User: Which surface of the target, a bacterial GyrI-like small molecule binding protein, does this antibody Fv cover?

Target: MIFKKIEKVAQAACVFHKGSYDNIGEAYAHLFKWIEDNNLIPADNPRESYIDGIWNKEDESDWLTEIQIPVKKKN

Starting Fv: VH: QVQLQESGPGLVAPSQSLSITCTVSGFSLTSYSVNWVRQPPGKGLEWLGMINPVGYAGYNSALKSRLSISKDNSKSQVFLKMNSLHTDDTARYYCARDYFLAPEYWGQGTTLTVSS VL: DIVLTQSPASLSASVGETVTITCRASGNVYYMLAWYQQKQGKSPQLLVYSAYLLADGVPSRFSGSGSGTQYSLKINSLQPEDFGSYYCQHSLRMPFTFGGGTKLEIK

A model of the two together, with the target as the first chain:
């Protein structure tokens, strides 16, 4: 997970979820914990990028999704 | 503006099949998941299932043998099909768009009555 | 499946009171818990997501808290428009089940 702040660019918390979409909530839980630990809150809708899935991987355990949550300082 | 609207048959006989259409506007089905939720008269909310941007559907464990969720991205429509209806399936059926895995934008729902 | 048990099932309170509704999960949901308000004859409305983040437009008298298997929705200084039914829902892993609901009535 790579996080950086650039003054005129939105900051985001990101994680990869490997496996079925049934438990993608586990990746969101991890992101929300990180966001809270860093005194941030969500700034906009999450973005999901579907990197590997049924179209290129037979086994659901090999499916890969990136989740990005834009964030801002908590006030 | 984000909107969802359910349309269905209203009245269906037991043992028949249900088909309900959720028509959406203001967002793309390739970007957001849509959930199906029902509520029997005077009772609580029951999650039925959902379909995600890439077409993967997940289902309520107790109902999964009778449920099918699909969509047509180009028509902005999500479909709920339920087979082998019982009178216990009488309920108001909602579709709703997610916000951080929590349904935020809900349709008004459509009532299904299962009766002879 | 993770089962959510809400308590109380019904509650009577007066305008201006503070009330707390609880949701107990049969397994840890790691803050992936939402709260909804439903007024008679209307669709549910999201109040809280991720256990304690308020949805847009929700008054600050609503707050969510909890961790692990125990979560709460608190409503400070009840207003006439707050009476209705309240539901919790988890989104840790499918199925994304709801609690049984809590009916909040005016005393």
């Amino acid at each position: 997970m790579i996080f950086k702040k650039i003054e005129k660019v939105a900051q985001a918390a990101c994680v990869f979820h490997k496996g079925s979409y049934d438990n993608i909530g586990e990746a969101y839980a991890h992101l929300f914990k990180w966001i809270e630990d860093n005194n941030l809150i969500p700034a906009d809708n999450p973005r999901e990028s579907y990197i590997d899935g049924i179209w290129n991987k037979e086994d659901e355990s090999d499916w890969l999704t990136e989740i990005q949550i834009p964030v801002k300082k908590k006030n | 503006q984000v909107q969802l609207q359910e349309s269905g048959p209203g009245l269906v006989a037991p043992s028949q099949s249900l088909s309900i259409t959720c028509t959406v506007s203001g967002f793309s089905l390739t970007s957001y998941s849509v959930n199906w939720v029902r509520q029997p008269p005077g009772k609580g909310l029951e999650w039925l299932g959902m379909i995600n941007p890439v077409g993967y559907a997940g289902y309520n464990s107790a109902l999964k043998s009778r449920l099918s969720i699909s969509k047509d991205n180009s028509k902005s429509q999500v479909f709920l099909k339920m087979n082998s209806l019982h009178t216990d399936d009488t309920a108001r059926y909602y579709c709703a768009r997610d916000y951080f895995l929590a349904p935020e934008y809900w349709g008004q729902g459509t009532t299904l009555t299962v009766s002879s | 499946d993770i089962v959510l048990t809400q308590s109380p099932a019904s509650l009577s309170a007066s305008v201006g009171e503070t009330v707390t509704i609880t949701c107990r999960a049969s397994g840890n949901v790691y803050y992936m818990l939402a709260w909804y308000q439903q007024k008679q004859g209307k669709s549910p409305q999201l109040l809280v997501y991720s256990a304690y983040l308020l949805a847009d437009g929700v008054p600050s008298r609503f707050s969510g808290s909890g961790s692990g298997t125990q979560y709460s929705l608190k409503i400070n200084s009840l207003q006439p428009e707050d009476f209705g039914s309240y539901y919790c829902q988890h989104s840790l892993r499918m199925p994304f089940t709801f609690g049984g609901g809590t009916k909040l009535e005016i005393k």

Model: It covers a helix running from Ile24 to Glu36, the loop before it, and a neighbouring patch around Asn45, Pro46 and Tyr50. Numbering is sequential along each chain; antibody residues carry HC (heavy chain) or LC (light chain), and unlabelled ones belong to the target. All structures and binding effects here are computed, so they may be mistaken.

User: What happens with leucine in place of HC Tyr56 and phenylalanine in place of HC Leu101?

Model: Predicted affinity decreases. HC Tyr56, in CDR-H2, hydrogen-bonds to target Ser20 and Asp22; leucine keeps hydrophobic contacts but cannot make those bonds. HC Phe101, in CDR-H3, leaves Ile24 and Tyr28 for Pro46, and the antibody shifts. Either substitution could be responsible.

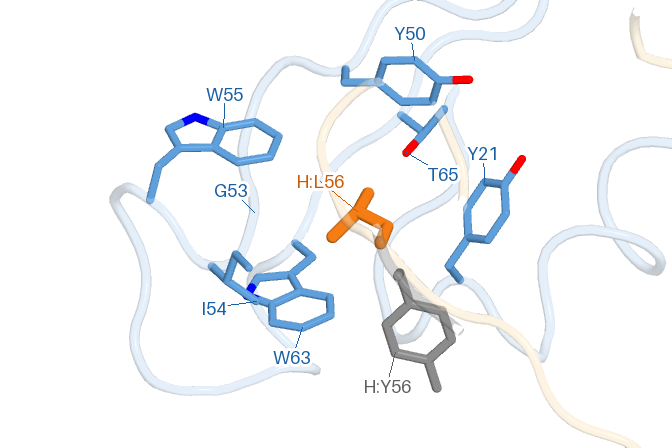
Leucine in place of HC Tyr56, with the old side chain gray, the new one orange, and target residues including Tyr21, Trp55 and Trp63 blue. The close-ups each come from a single predicted structure, whose polar contacts are dashed; the text goes by what most predictions agree on, which may be fewer bonds.

User: And glycine in place of LC Tyr52, with tyrosine in place of LC Leu92?

Model: This mutant is expected to be a weaker binder. Glycine gives up CDR-L2's contact with target Glu36. LC Tyr92, in CDR-L3, spreads from Glu26 onto Gly25 and Ala29, but contacts elsewhere with Tyr28 and Phe32 disappear.

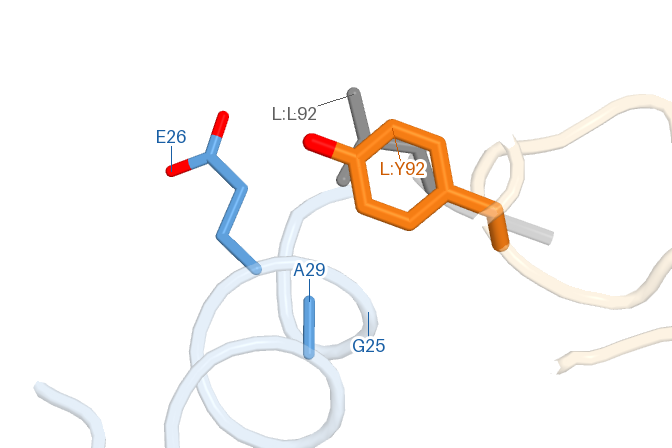
Tyrosine in place of LC Leu92, beside target Gly25, Glu26 and Ala29.

User: What about arginine in place of HC Leu101 and asparagine in place of LC Leu92?

Model: The pair is predicted to diminish binding sharply. Arginine keeps Tyr28 but loses Ile24. Asparagine trades packing on Glu26 for a backbone hydrogen bond with Gly25, and some LC contacts with Phe32 go. Losing both greasy side chains may be the cost.

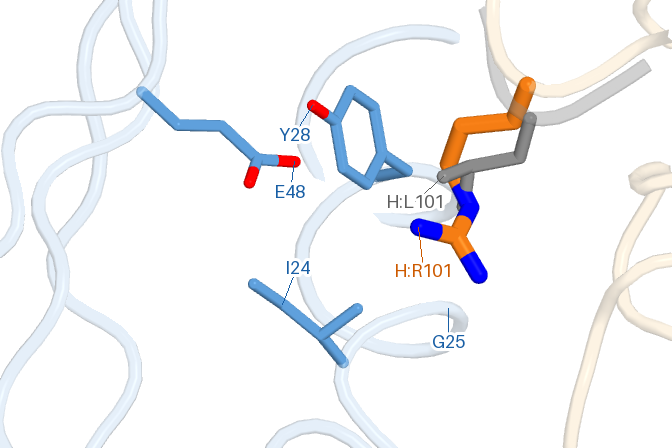
Arginine in place of HC Leu101, near target Ile24 and Tyr28.

User: How about isoleucine in place of LC Leu92 and tyrosine in place of LC Phe96?

Model: Predicted affinity increases, and this mutant becomes the parent sequence. Isoleucine still rests on Glu26 and adds a backbone hydrogen bond to it, plausibly seating CDR-L3 better, although HC Tyr56 loses its bond to Ser20. LC Tyr96, like the phenylalanine, only grazes the target. Neither substitution can be credited alone.

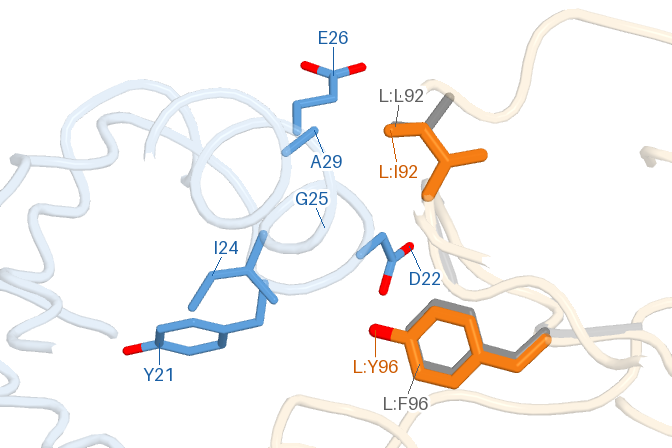
Isoleucine in place of LC Leu92 and tyrosine in place of LC Phe96, near target Asp22, Ile24 and Glu26.

User: What do asparagine in place of HC Tyr99 and lysine in place of LC Tyr52 do?

Model: They are predicted to boost binding, and both join the parent sequence. Where tyrosine only leaned on target Asn45, HC Asn99 also hydrogen-bonds to it, as does HC Tyr32. Lysine replaces a hydrogen bond and packing on Glu36 with a salt bridge. These polar matches may outweigh HC Phe100 slipping off Phe32, Pro42 and Asn45.

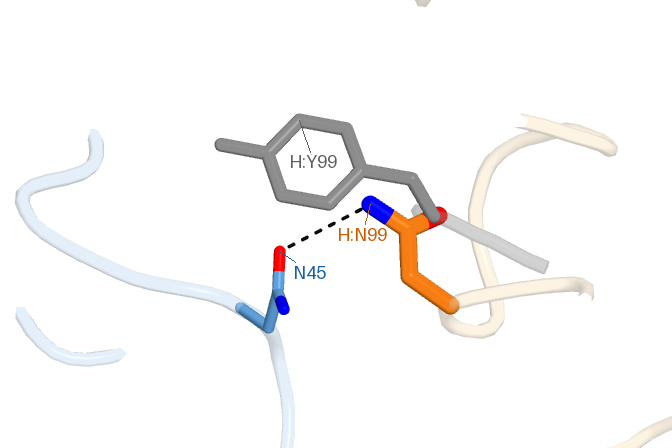
Asparagine in place of HC Tyr99, beside target Asn45.

User: And glutamate in place of LC Tyr30, with lysine in place of LC Arg93?

Model: These are predicted to be harmless, without a gain, so the parent sequence stays. Glutamate, in CDR-L1, sits closer against Ala29. Lysine keeps Asn23 but loses arginine's salt bridge to Glu26, which may therefore matter little.

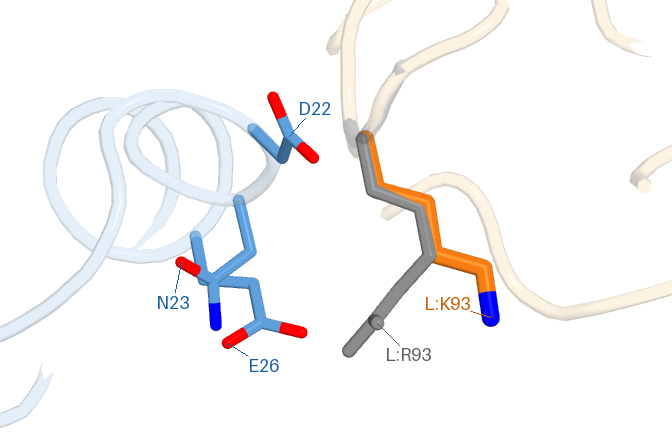
Lysine in place of LC Arg93, near target Asn23 and Glu26.

User: What about glutamine in place of HC Asn99 and aspartate in place of HC Phe100?

Model: Together they are predicted to be harmful. The longer glutamine loses the hydrogen bond to Asn45. Aspartate keeps Pro46 and reaches Phe32 but abandons Tyr28 and Glu48; a negative charge probably suits this largely hydrophobic patch poorly.

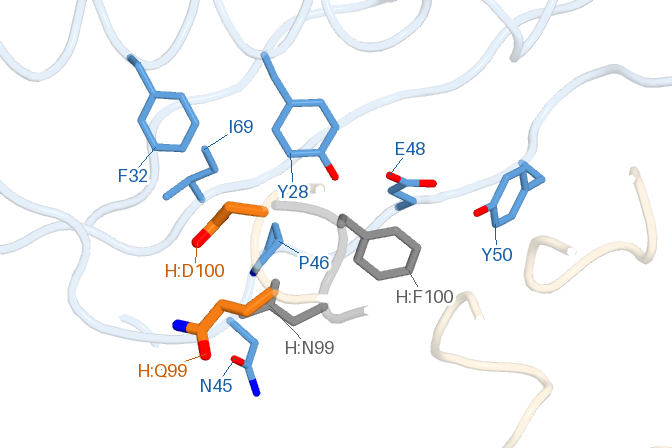
Glutamine in place of HC Asn99 and aspartate in place of HC Phe100, near target Tyr28, Asn45, Pro46 and Glu48.

User: Suppose arginine in place of HC Leu101 comes with aspartate in place of LC Ser50?

Model: Predicted affinity holds steady. Arginine retains Pro46 and loses Tyr28 and Phe32, while LC Asp50 and LC Met32 settle against Phe32, perhaps compensating. The earlier drop with this arginine may thus reflect LC Asn92, though the parent sequence has since changed.

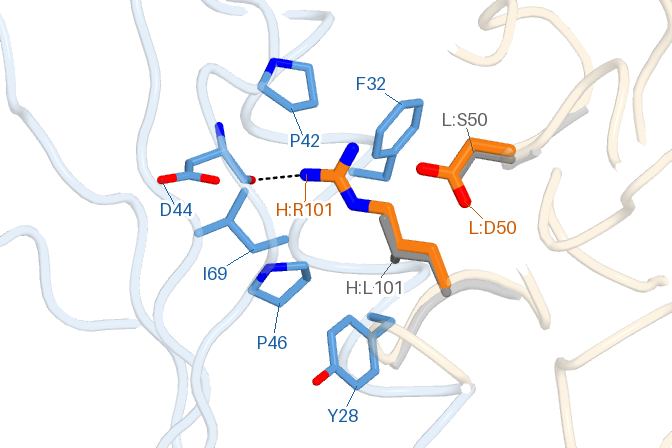
Arginine in place of HC Leu101 and aspartate in place of LC Ser50, near target Tyr28, Phe32 and Pro46.

User: How do asparagine in place of HC Tyr56 and tyrosine in place of LC Arg93 fare?

Model: This is expected to be a much weaker binder. Asparagine still touches Tyr21 and Trp63 but loses the hydrogen bond to Asp22. LC Tyr93 gives up Asn23 and the salt bridge to lie along the helix. The antibody shifts, as it did with leucine at HC 56, and the hydrogen bonds to Asn45 break.

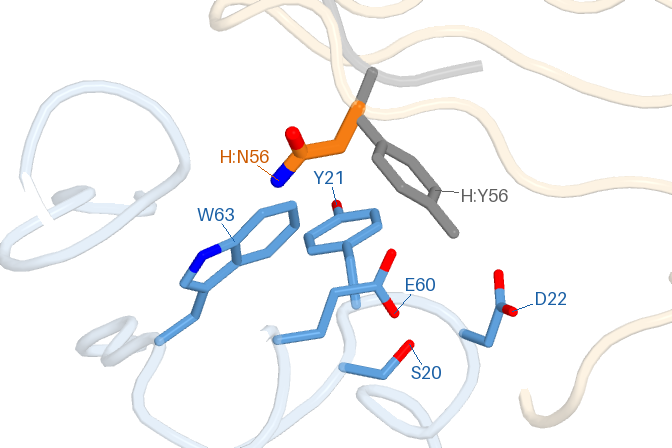
Asparagine in place of HC Tyr56, near target Tyr21, Asp22 and Trp63.

User: And phenylalanine in place of HC Leu101, with valine in place of LC Arg93?

Model: Predicted affinity is essentially unchanged. The ring trades Tyr28 for Pro42 and Ile69, keeping Phe32 and Pro46. Valine touches Asn23 and Glu26 without a salt bridge. That tolerance points toward HC Leu56 as the trouble in the first mutant.

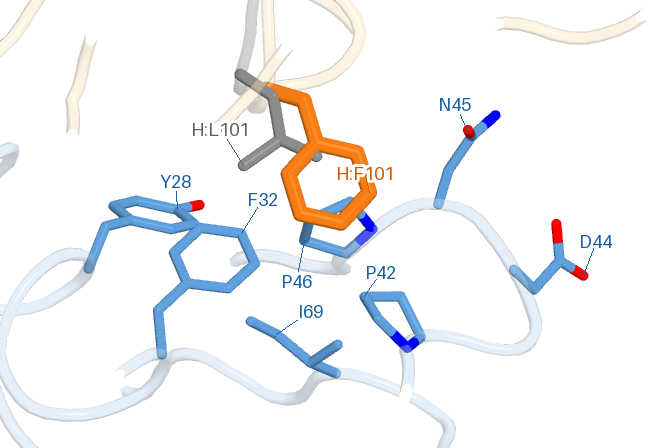
Phenylalanine in place of HC Leu101, near target Phe32, Pro42, Pro46 and Ile69.

User: What about asparagine in place of HC Val54 and aspartate in place of HC Leu101?

Model: Predicted affinity decreases steeply. Valine nestles among Tyr21, Tyr50 and Trp55; asparagine hydrogen-bonds to Tyr21 but brings a polar group into that aromatic cluster. Aspartate keeps only Pro46, and HC Phe100 loses Tyr28. Arginine at HC 101 lost the same packing harmlessly, so the negative charge or HC Asn54 seems likelier to blame.

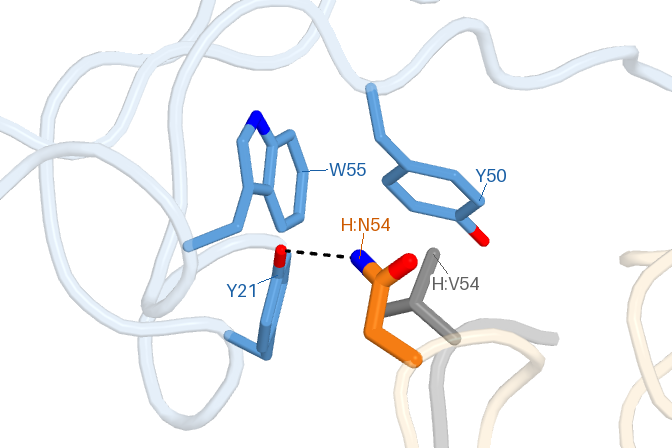
Asparagine in place of HC Val54, among target Tyr21, Tyr50 and Trp55.

User: And glycine in place of HC Phe100, with isoleucine in place of LC Leu53?

Model: The combination is predicted to diminish binding. Isoleucine preserves leucine's contacts with Phe32 and Pro42, so the likelier cause is losing the ring that lay against Tyr28, Pro46 and Glu48.

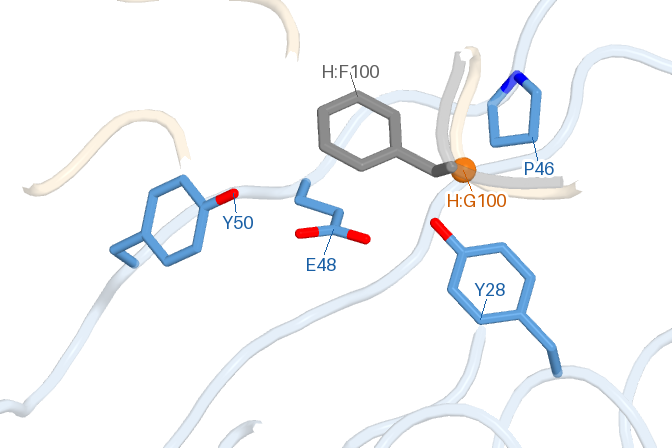
Glycine in place of HC Phe100, near target Tyr28, Pro46 and Glu48.

User: What follows from asparagine in place of LC Lys52 and phenylalanine in place of LC Ile92?

Model: A weaker binder is expected. The short, neutral asparagine loses the salt bridge to Glu36. Phenylalanine touches Gly25 and Glu26 but forfeits the backbone hydrogen bond. This echoes the earlier mutant that also paired a lost Glu36 contact with a ring at LC 92, so the two effects remain entangled.

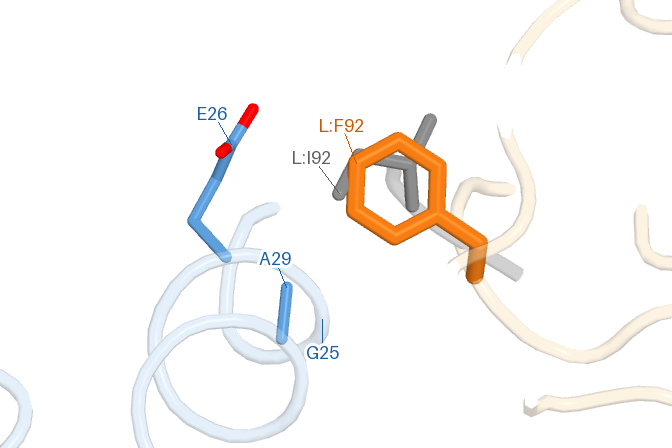
Phenylalanine in place of LC Ile92, beside target Gly25 and Glu26.

User: How about serine in place of HC Asn99 and phenylalanine in place of LC Met32?

Model: These are predicted to be harmful. Serine, like glutamine, fails to hydrogen-bond to Asn45, suggesting that asparagine has the suitable reach. LC Phe32 keeps Tyr28 but swaps Ala29 for Gly25, and may fit the helix less well than flexible methionine.

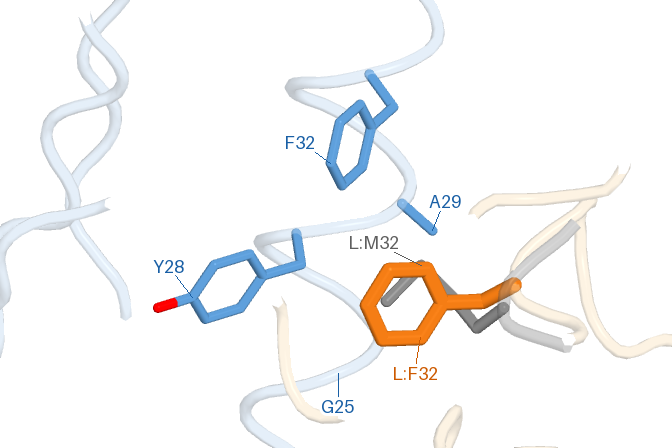
Phenylalanine in place of LC Met32, near target Gly25, Tyr28 and Ala29.

User: And alanine in place of LC Ser50, with threonine in place of LC Ser91?

Model: Both together are predicted to be neutral. Alanine sits more snugly on target Phe32, while threonine, like serine, only brushes Gly25.

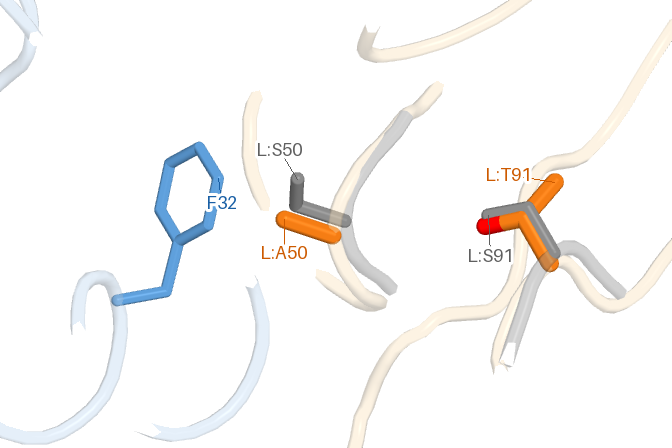
Alanine in place of LC Ser50 and threonine in place of LC Ser91, with target Phe32.

User: What about aspartate in place of LC Tyr30 and valine in place of LC Ser91?

Model: Predicted affinity stays level. Aspartate meets Ala29 more closely than tyrosine, and valine hardly reaches Gly25. Both positions appear peripheral.

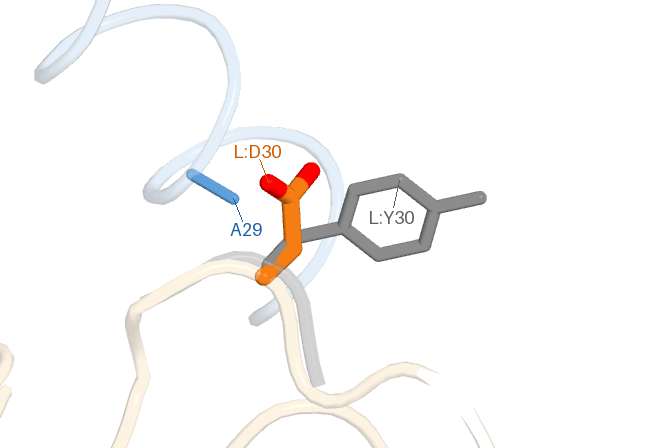
Aspartate in place of LC Tyr30, beside target Ala29.

User: And phenylalanine in place of LC Tyr30, with tyrosine in place of LC Arg93?

Model: This mutant is expected to bind about as well as the parent sequence. Phenylalanine also just skims Ala29. LC Tyr93 keeps Asn23 and hydrogen-bonds to Glu26 instead of forming a salt bridge, while LC Ile92 loses its backbone bond. Tolerance of this tyrosine implicates HC Asn56 in the earlier large drop.

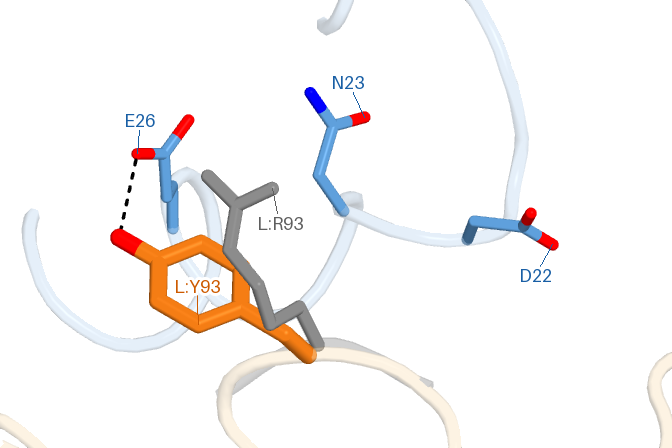
Tyrosine in place of LC Arg93, near target Asn23 and Glu26.

User: What do alanine in place of HC Val54 and leucine in place of LC Tyr30 do?

Model: They are predicted to be harmless. Alanine keeps Tyr50 but loses Tyr21 and Trp55, while leucine settles onto Ala29. Full packing at HC 54 seems dispensable.

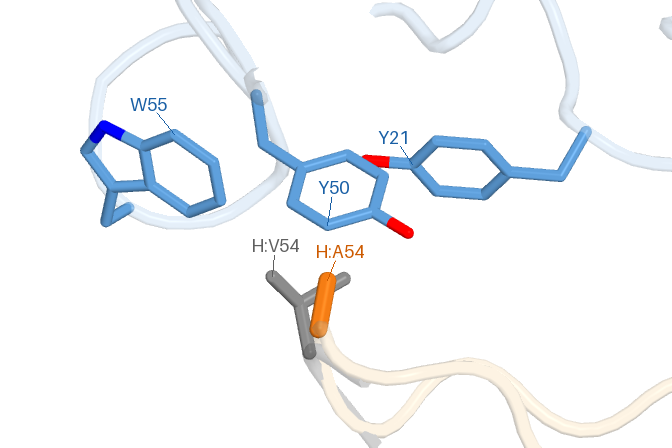
Alanine in place of HC Val54, near target Tyr21, Tyr50 and Trp55.

User: Which design comes out best?

Model: The parent sequence carrying HC Asn99, LC Lys52, LC Ile92 and LC Tyr96, which is expected to bind more strongly than the starting Fv.

Final Fv: VH: QVQLQESGPGLVAPSQSLSITCTVSGFSLTSYSVNWVRQPPGKGLEWLGMINPVGYAGYNSALKSRLSISKDNSKSQVFLKMNSLHTDDTARYYCARDNFLAPEYWGQGTTLTVSS VL: DIVLTQSPASLSASVGETVTITCRASGNVYYMLAWYQQKQGKSPQLLVYSAKLLADGVPSRFSGSGSGTQYSLKINSLQPEDFGSYYCQHSIRMPYTFGGGTKLEIK

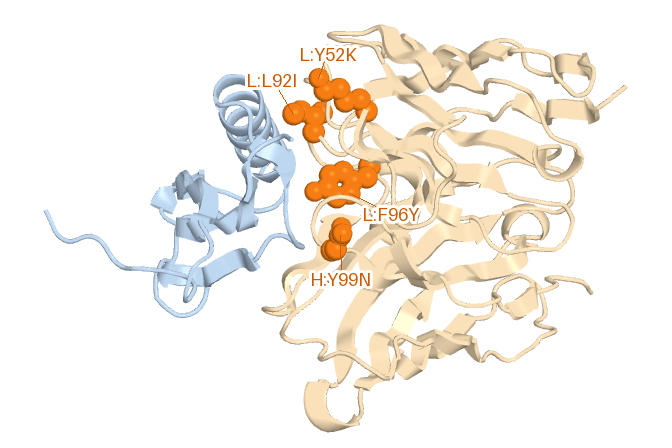
The final complex, with the target pale blue, the antibody pale orange, and side chains that differ from the start as orange spheres.

User: So what does this target want from a binder?

Model: The predictions favor two aromatic anchors: tyrosine at HC 56, packing on Tyr21 and Trp63 and hydrogen-bonding to Asp22, and phenylalanine at HC 100, against Tyr28 and Pro46. They also favor asparagine at HC 99 for Asn45, lysine at LC 52 for Glu36, isoleucine at LC 92 and methionine at LC 32 along the helix, and a small nonpolar residue at HC 54. LC 30, 50, 91 and 93 tolerate variety, and HC 101 can accept phenylalanine or arginine.

Since substitutions come in pairs, individual effects are inferences. Still, the predictions argue against removing either anchor, losing the contact with Asn45 or Glu36, putting a ring or asparagine at LC 92, or placing aspartate at HC 100 or 101.